# Substitutions in a minibinder for a NadR/Ttd14 AAA domain-containing protein

The target is a NadR/Ttd14 AAA domain-containing protein from the Patescibacteria group.

Target sequence: MRIAIIGSHGVGKTTLSVKLSDYFGFARIPDIVREAHEKKFIINEETPPESQFWILSKMIELERNTLESWIADKTLFDNIIYGNVILKDQKVKDVIADIVIKEARYDVMLYLPIEFAIADDGLRSLNAEFQAQIDRSYIEFLDKNNFQYQIVRGTVEERFQQALQIIEPLLRPSSQDESANGLPEELVEEAII

Starting binder sequence: QSDEIDAIQEAIIALLRQMAEEFEEYVENNGGDNYKDNPEWREIFDKHMEELRELLEAYRKSR

Predicted complex (target, then binder):
């Protein structure tokens, strides 16, 4: 099973990812941004196309090579959403989007909205505006491309309990065996015409 | 047809892996973030971008 925790940065994705990983005993997809920083790549609001394609390649390999059930709090969608805000060359953005849309495969997508507004006087820091821009861009992308996602919100515990209610029904042992066999009696009946 | 789509997708992923390996080697040999101003690297990157665009066009035609 592939579980994606999606949304802007700084909304609590990692906290939820750790709790769900510990609860289900699922692997966590490693965050490659730290590896990129150790290799002296530029990874920030000005990430160049070269670093972006490196990130994309490494994330694809991590997702493909992790065969057990896993949780990711950084997904291939981040390459599109952050790329659309950071990169200037439309041809580069289109290539990234085309690759991601064809490659991304998640069984469950949990969206974490921004829940803490800091702009009490109507002013926001540049970082808060960037966070909000990513949040809007994420939802617009998911809706435009008809991706199915479920919003979880509230406290850490409330988000965790909502996530359990979404995930646990999908972990049915009999459904797993029937799907793996490819011979459920319903499929046999349909094959008769 | 499904095999052809899968083959093109695997070629795209293999090209991304090659690009990542070349980028790591370049950064390691040249000490960091100066790659944006290097014309030899820019030529390599632009060539790979064109190769990616060709593979994506082939993918679109095969669906």
């Amino acid at each position: 099973m592939r579980i994606a925790i999606i949304g802007s940065h700084g909304v609590g994705k990692t906290t939820l990812s750790v709790k769900l990983s510990d609860y289900f005993g699922f692997a966590r997809i490693p965050d490659i941004v730290r590896e990129a920083h150790e290799k002296k790549f530029i990874i920030n609001e000005e990430t160049p196309p070269e670093s972006q394609f490196w990130i994309l390649s490494k994330m694809i390999e991590l997702e493909r090579n992790t065969l057990e059930s896993w949780i990711a709090d950084k997904t291939l969608f981040d390459n599109i959403i952050y790329g659309n805000v950071i990169l200037k060359d439309q041809k580069v953005k289109d290539v990234i989007a085309d690759i991601v849309i064809k490659e991304a495969r998640y069984d469950v997508m949990l969206y974490l909205p921004i829940e803490f507004a800091i702009a009490d006087d109507g002013l926001r820091s540049l970082n808060a505006e960037f966070q909000a821009q990513i949040d809007r861009s994420y939802i617009e992308f998911l809706d435009k491309n008809n991706f199915q996602y479920q919003i979880v919100r509230g406290t850490v515990e409330e988000r965790f309990q909502q996530a359990l209610q979404i995930i646990e029904p999908l972990l049915r042992p009999s459904s797993q065996d029937e799907s793996a066999n490819g011979l459920p009696e319903e499929l046999v009946e349909e094959a008769i015409i | 047809q499904s095999d052809e789509i899968d083959a093109i997708q695997e070629a795209i992923i293999a090209l991304l892996r090659q690009m990542a390996e070349e980028f790591e080697e370049y950064v390691e040999n040249n000490g960091g973030d100066n790659y944006k101003d290097n014309p030899e690297w820019r030529e390599i990157f632009d060539k790979h971008m064109e190769e990616l665009r060709e593979l994506l066009e082939a993918y679109r035609k095969s669906r």

All structures and binding changes here are computed predictions, not experimental observations.

## F23R + R53D

The starting binder is the first working design. Its F23 rests against target F41, E50, S51 and W54, and its R53 against target V95. Does F23R + R53D raise, lower or preserve predicted binding?

Prediction: It lowers it. The binder docks differently, with R23 pairing with target E103 near several arginines, and D53 with target K58. A charge may suit the partly aromatic surroundings of position 23 poorly.

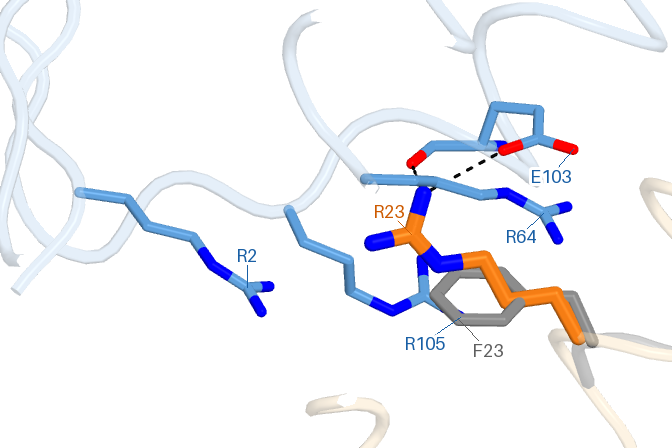
F23R near target R2, R64, E103 and R105, with the old binder laid onto the new pose (old side chain gray, new orange, target blue). In every panel, a dashed line is a polar contact in that particular model; a bond that most other predictions lack is treated as absent in the text.

## E10D + A20V

On the binder's first helix, E10 forms a salt bridge with target R64, and A20 touches target W54. Would you say E10D + A20V raises predicted binding?

Prediction: It doesn't; it lowers it. D10 keeps the bridge and V20 adds target S57, but binder L16 loses target S57 and I99. The branched valine may nudge the helix out of place.

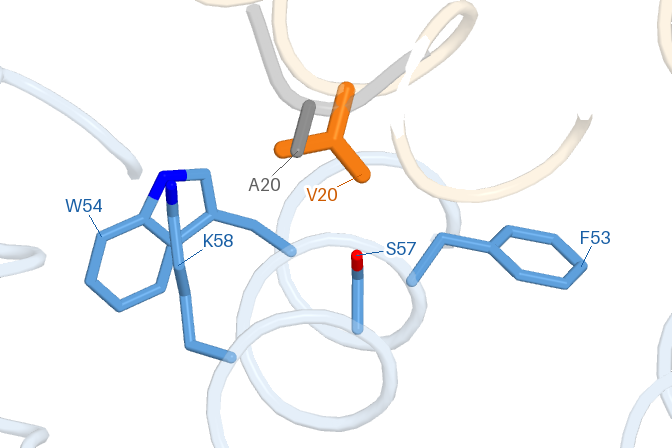
A20V beside target F53, W54, S57 and K58.

## F23M + F45Y

Binder F23 contacts target F41, E50, S51 and W54, while F45, on the second helix, meets target P49, E50 and F53. Can you tell whether F23M + F45Y improves or worsens predicted binding?

Prediction: It worsens it greatly. M23 retains only target F41 and E50, and Y45 keeps the same neighbors. Burying tyrosine's hydroxyl could be costly, though the contacts alone don't explain so large a drop.

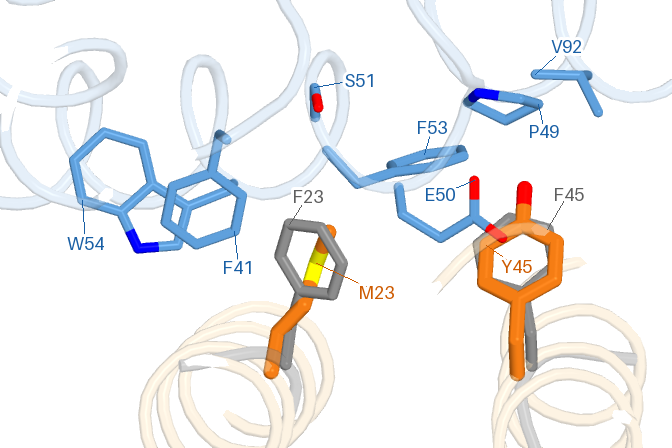
F45Y and F23M among target F41, P49, E50, F53 and W54.

## L16Q + V27E

Binder L16 nestles among target F53, L56 and I99 and has a backbone hydrogen bond with target S57. Binder V27 touches target F41. Does L16Q + V27E raise, lower or preserve predicted binding?

Prediction: It lowers it sharply. No reliable arrangement of the complex emerges. Both substitutions put polar groups against nonpolar surfaces, probably shedding water without compensation.

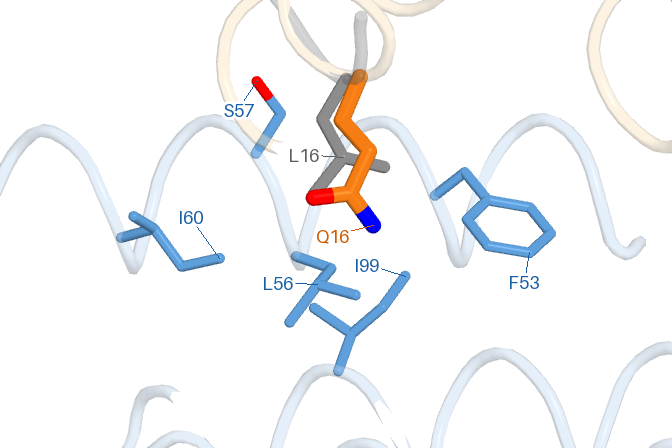
L16Q near target F53, L56, S57 and I99, with the variant laid onto the working design's pose.

## E24I + F45M

Binder E24 lies against target K39 and F41, hydrogen-bonds to W54 and pairs with K58. Binder F45 covers target P49, E50 and F53. Would you say E24I + F45M raises predicted binding?

Prediction: It doesn't; it lowers it greatly. The binder cannot be placed with confidence. Isoleucine cannot make glutamate's polar bonds, and methionine lacks a flat ring; either loss could matter.

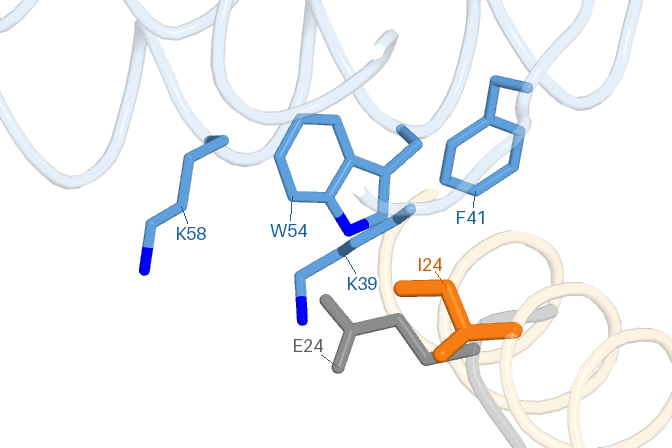
E24I beside target K39, F41, W54 and K58.

## D33E + Y35H

In the binder's loop, D33 grazes target I42, while Y35 contacts target I42, P48 and E50 and hydrogen-bonds to S51. Can you tell whether D33E + Y35H improves or worsens predicted binding?

Prediction: Neither; it looks neutral. E33 finds no lasting partner, and H35 touches and hydrogen-bonds to target E50. That bond may offset the smaller ring.

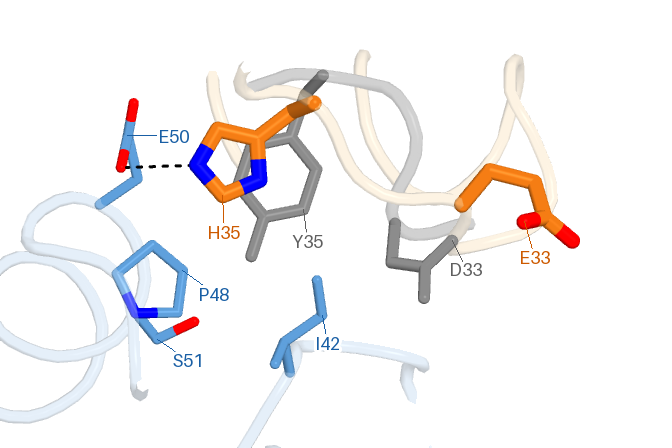
Y35H and D33E near target I42, P48, E50 and S51.

## M19L + R53N

Binder M19 touches target F53, and binder R53 touches target V95. Does M19L + R53N raise, lower or preserve predicted binding?

Prediction: It roughly preserves it. L19 still meets target F53, while N53 only brushes V95. Leucine seems an adequate nonpolar replacement, and the long arginine appears dispensable.

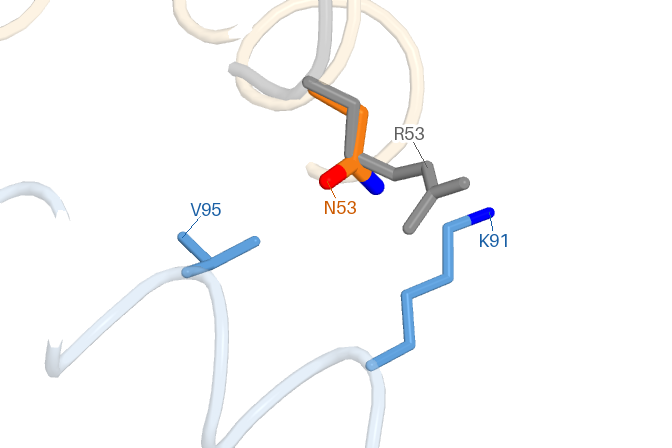
R53N beside target K91 and V95.

## F23A + M49F

Binder F23 contacts target F41, E50, S51 and W54, and binder M49 lies against target F53, V92 and V95. Would you say F23A + M49F raises predicted binding?

Prediction: It does, and this variant becomes the working design. A23 touches only target F41, while F49 keeps methionine's partners and adds target K91. Binder E24 gains a salt bridge with target K39. The new ring may fill its nonpolar patch better, and alanine may let the helix settle, but their effects cannot be separated.

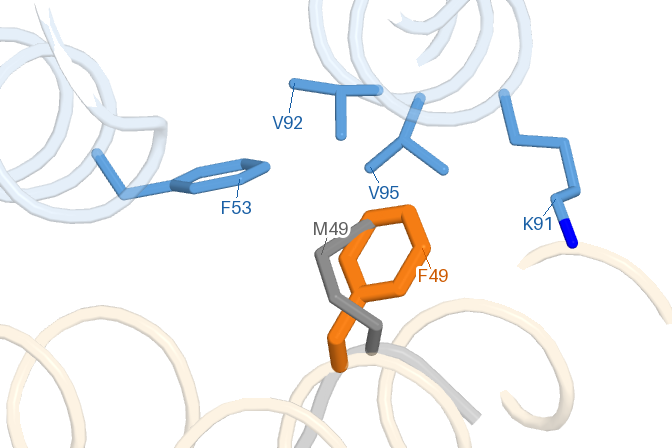
M49F among target F53, K91, V92 and V95.

## I12V + F45D

Binder I12 touches target I99, and binder F45 sits by target P49 and F53. Can you tell whether I12V + F45D improves or worsens predicted binding?

Prediction: It worsens it severely. V12 still reaches target I99, but D45 loses the ring's packing and lies near target E50. Lost nonpolar contact and charge repulsion are plausible causes.

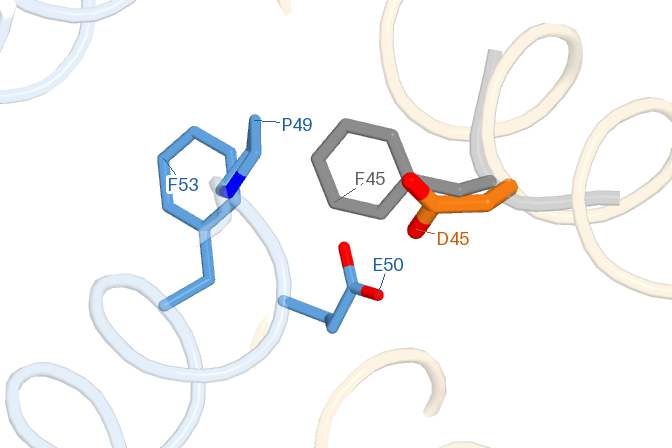
F45D near target P49, E50 and F53.

## N34P + R63E

Neither binder N34, in the loop, nor R63, at the C-terminus, holds a lasting contact with the target. Does N34P + R63E raise, lower or preserve predicted binding?

Prediction: It raises it, and both substitutions join the working design. P34 rests against target E50, binder Y35 leaves target I42, and E63 stays out of contact. Proline may stiffen the loop in a useful shape, although the charge reversal could also contribute.

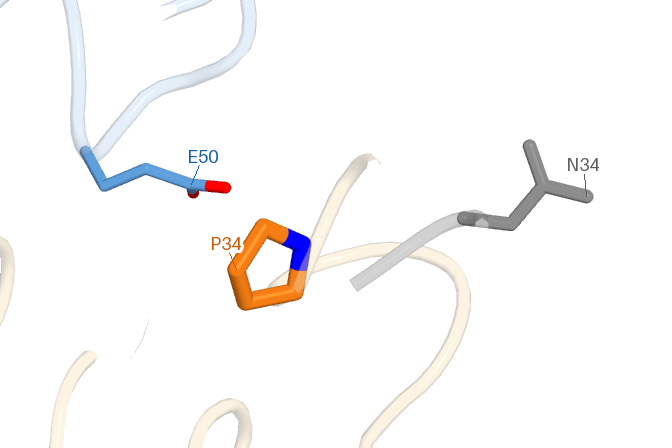
N34P beside target E50, with the old binder laid onto the new pose.

## L16A + M19H

Binder L16 fits among target F53, L56 and I99, and binder M19 also touches F53. Would you say L16A + M19H raises predicted binding?

Prediction: It doesn't; it lowers it sharply. No dependable docking is found. Alanine probably leaves a cavity, while histidine brings polarity to the same hydrophobic patch.

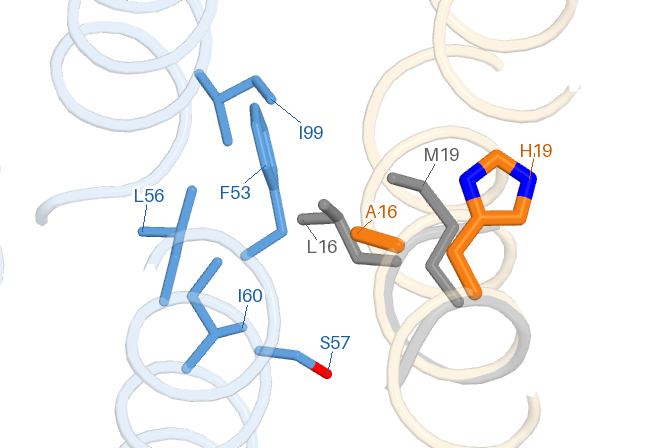
L16A and M19H near target F53, L56 and I99, with the variant laid onto the working design's pose.

## A23P + F45L

Binder A23 touches target F41, and binder F45 meets target P49 and F53. Can you tell whether A23P + F45L improves or worsens predicted binding?

Prediction: It worsens it greatly. P23 loses its hold on the target, and L45 just grazes target F53. Proline likely distorts the first helix, and leucine may not fill the ring's space.

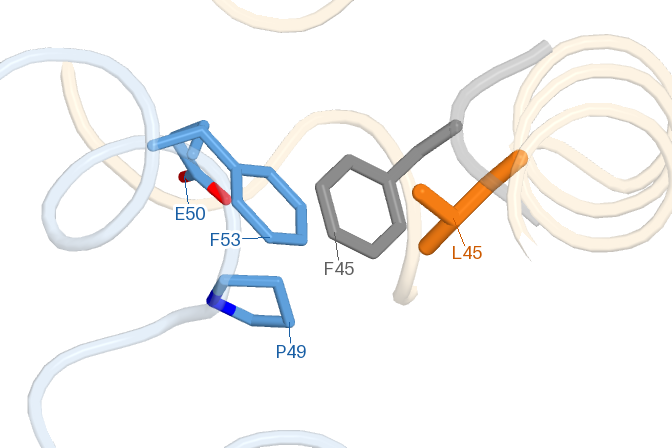
F45L near target P49, E50 and F53.

## E10M + R17L

Binder E10 and R17 form salt bridges with target R64 and E61, respectively. Does E10M + R17L raise, lower or preserve predicted binding?

Prediction: It roughly preserves it. M10 skims target R64, and L17 lies against target S57 and E61. The bridges may be worth little in competition with water, or the new packing may compensate.

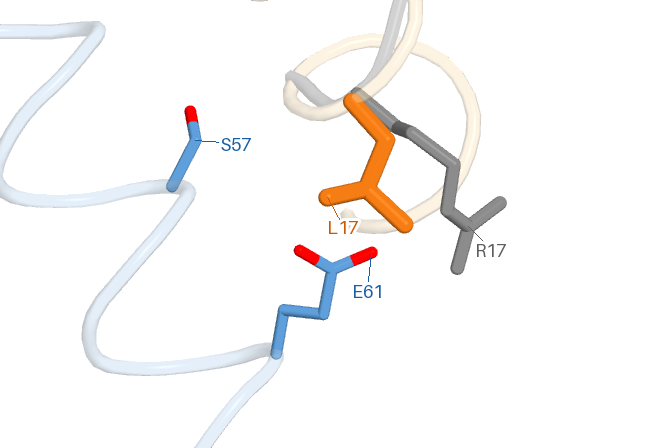
R17L beside target S57 and E61.

## Y35D + W41Y

Binder Y35 now touches target P49 and has a backbone hydrogen bond with target E50, which binder W41 also contacts. Would you say Y35D + W41Y raises predicted binding?

Prediction: It doesn't; it lowers it. D35 disengages, although Y41 keeps target E50 and hydrogen-bonds to S51. Since histidine was tolerated at 35, the loop may need a ring there or disfavor an acid near target E50.

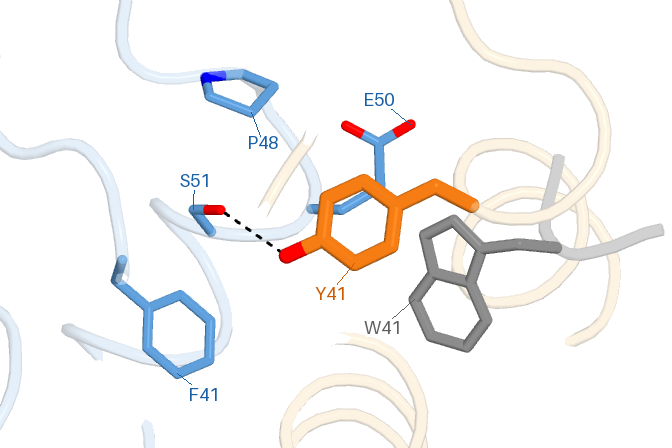
W41Y among target F41, P48, E50 and S51.

## E24D + L56A

Binder E24 bonds with target K39, W54 and K58 and touches F41. On the binder's second helix, L56 spans target V95, D98, I99 and K102. Can you tell whether E24D + L56A improves or worsens predicted binding?

Prediction: It worsens it. D24 keeps the polar bonds but loses packing with target K39 and F41, and A56 reaches only target V95 and I99. The shorter side chains probably bury less surface.

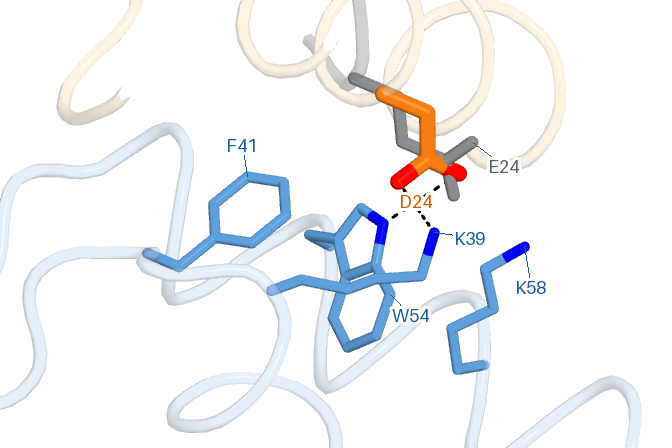
E24D beside target K39, F41, W54 and K58.

## L16Q + F45M

Binder L16 contacts target F53, L56, S57 and I99, and binder F45 contacts target P49 and F53. Does L16Q + F45M raise, lower or preserve predicted binding?

Prediction: It lowers it greatly. Q16 retains only target F53 and I99, and M45 shifts to target E50. Both substitutions probably weaken the nonpolar packing around target F53.

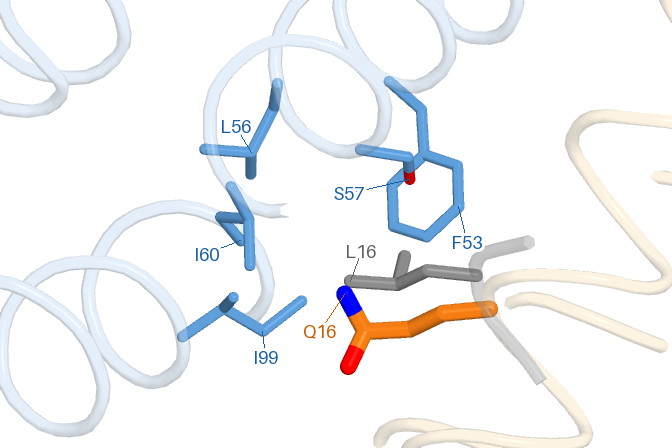
L16Q near target F53, L56, S57, I60 and I99.

## The final design

The best design carries F23A + N34P + M49F + R63E. It is predicted to bind far better than the starting binder, with a confidently modelled interface.

Final binder sequence: QSDEIDAIQEAIIALLRQMAEEAEEYVENNGGDPYKDNPEWREIFDKHFEELRELLEAYRKSE

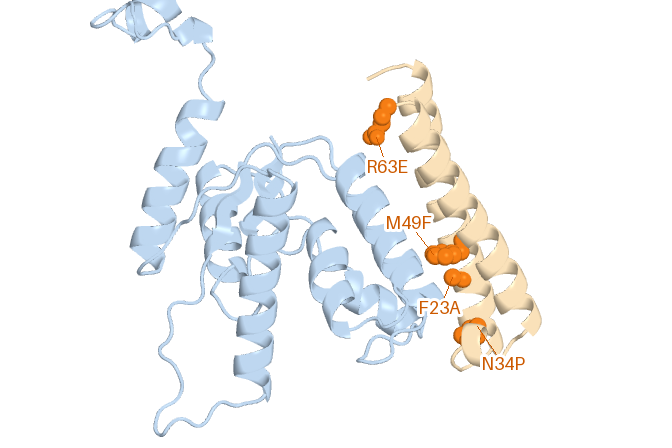
The final complex, with the target pale blue, the binder pale orange and the side chains that differ from the start as orange spheres.

## What this target wants

The predictions favor nonpolar side chains around target F53, V95 and I99: leucine at binder positions 16, 52 and 56, methionine or leucine at 19, and phenylalanine at 45 and 49. Every variant altering L16 or F45 fares far worse. Because substitutions always come in pairs, each individual preference remains an inference.

Near target F41 and W54, the predictions favor alanine at binder positions 20 and 23, and glutamate at 24 to reach target K39 and K58. In the binder's loop, they favor proline at 34 and a ring at 35. Binder positions 10, 17 and 53 appear more flexible in what they accept.

They disfavor polar or undersized side chains in the hydrophobic patch, acids at binder positions 35 and 45 near target E50, and proline within the first helix.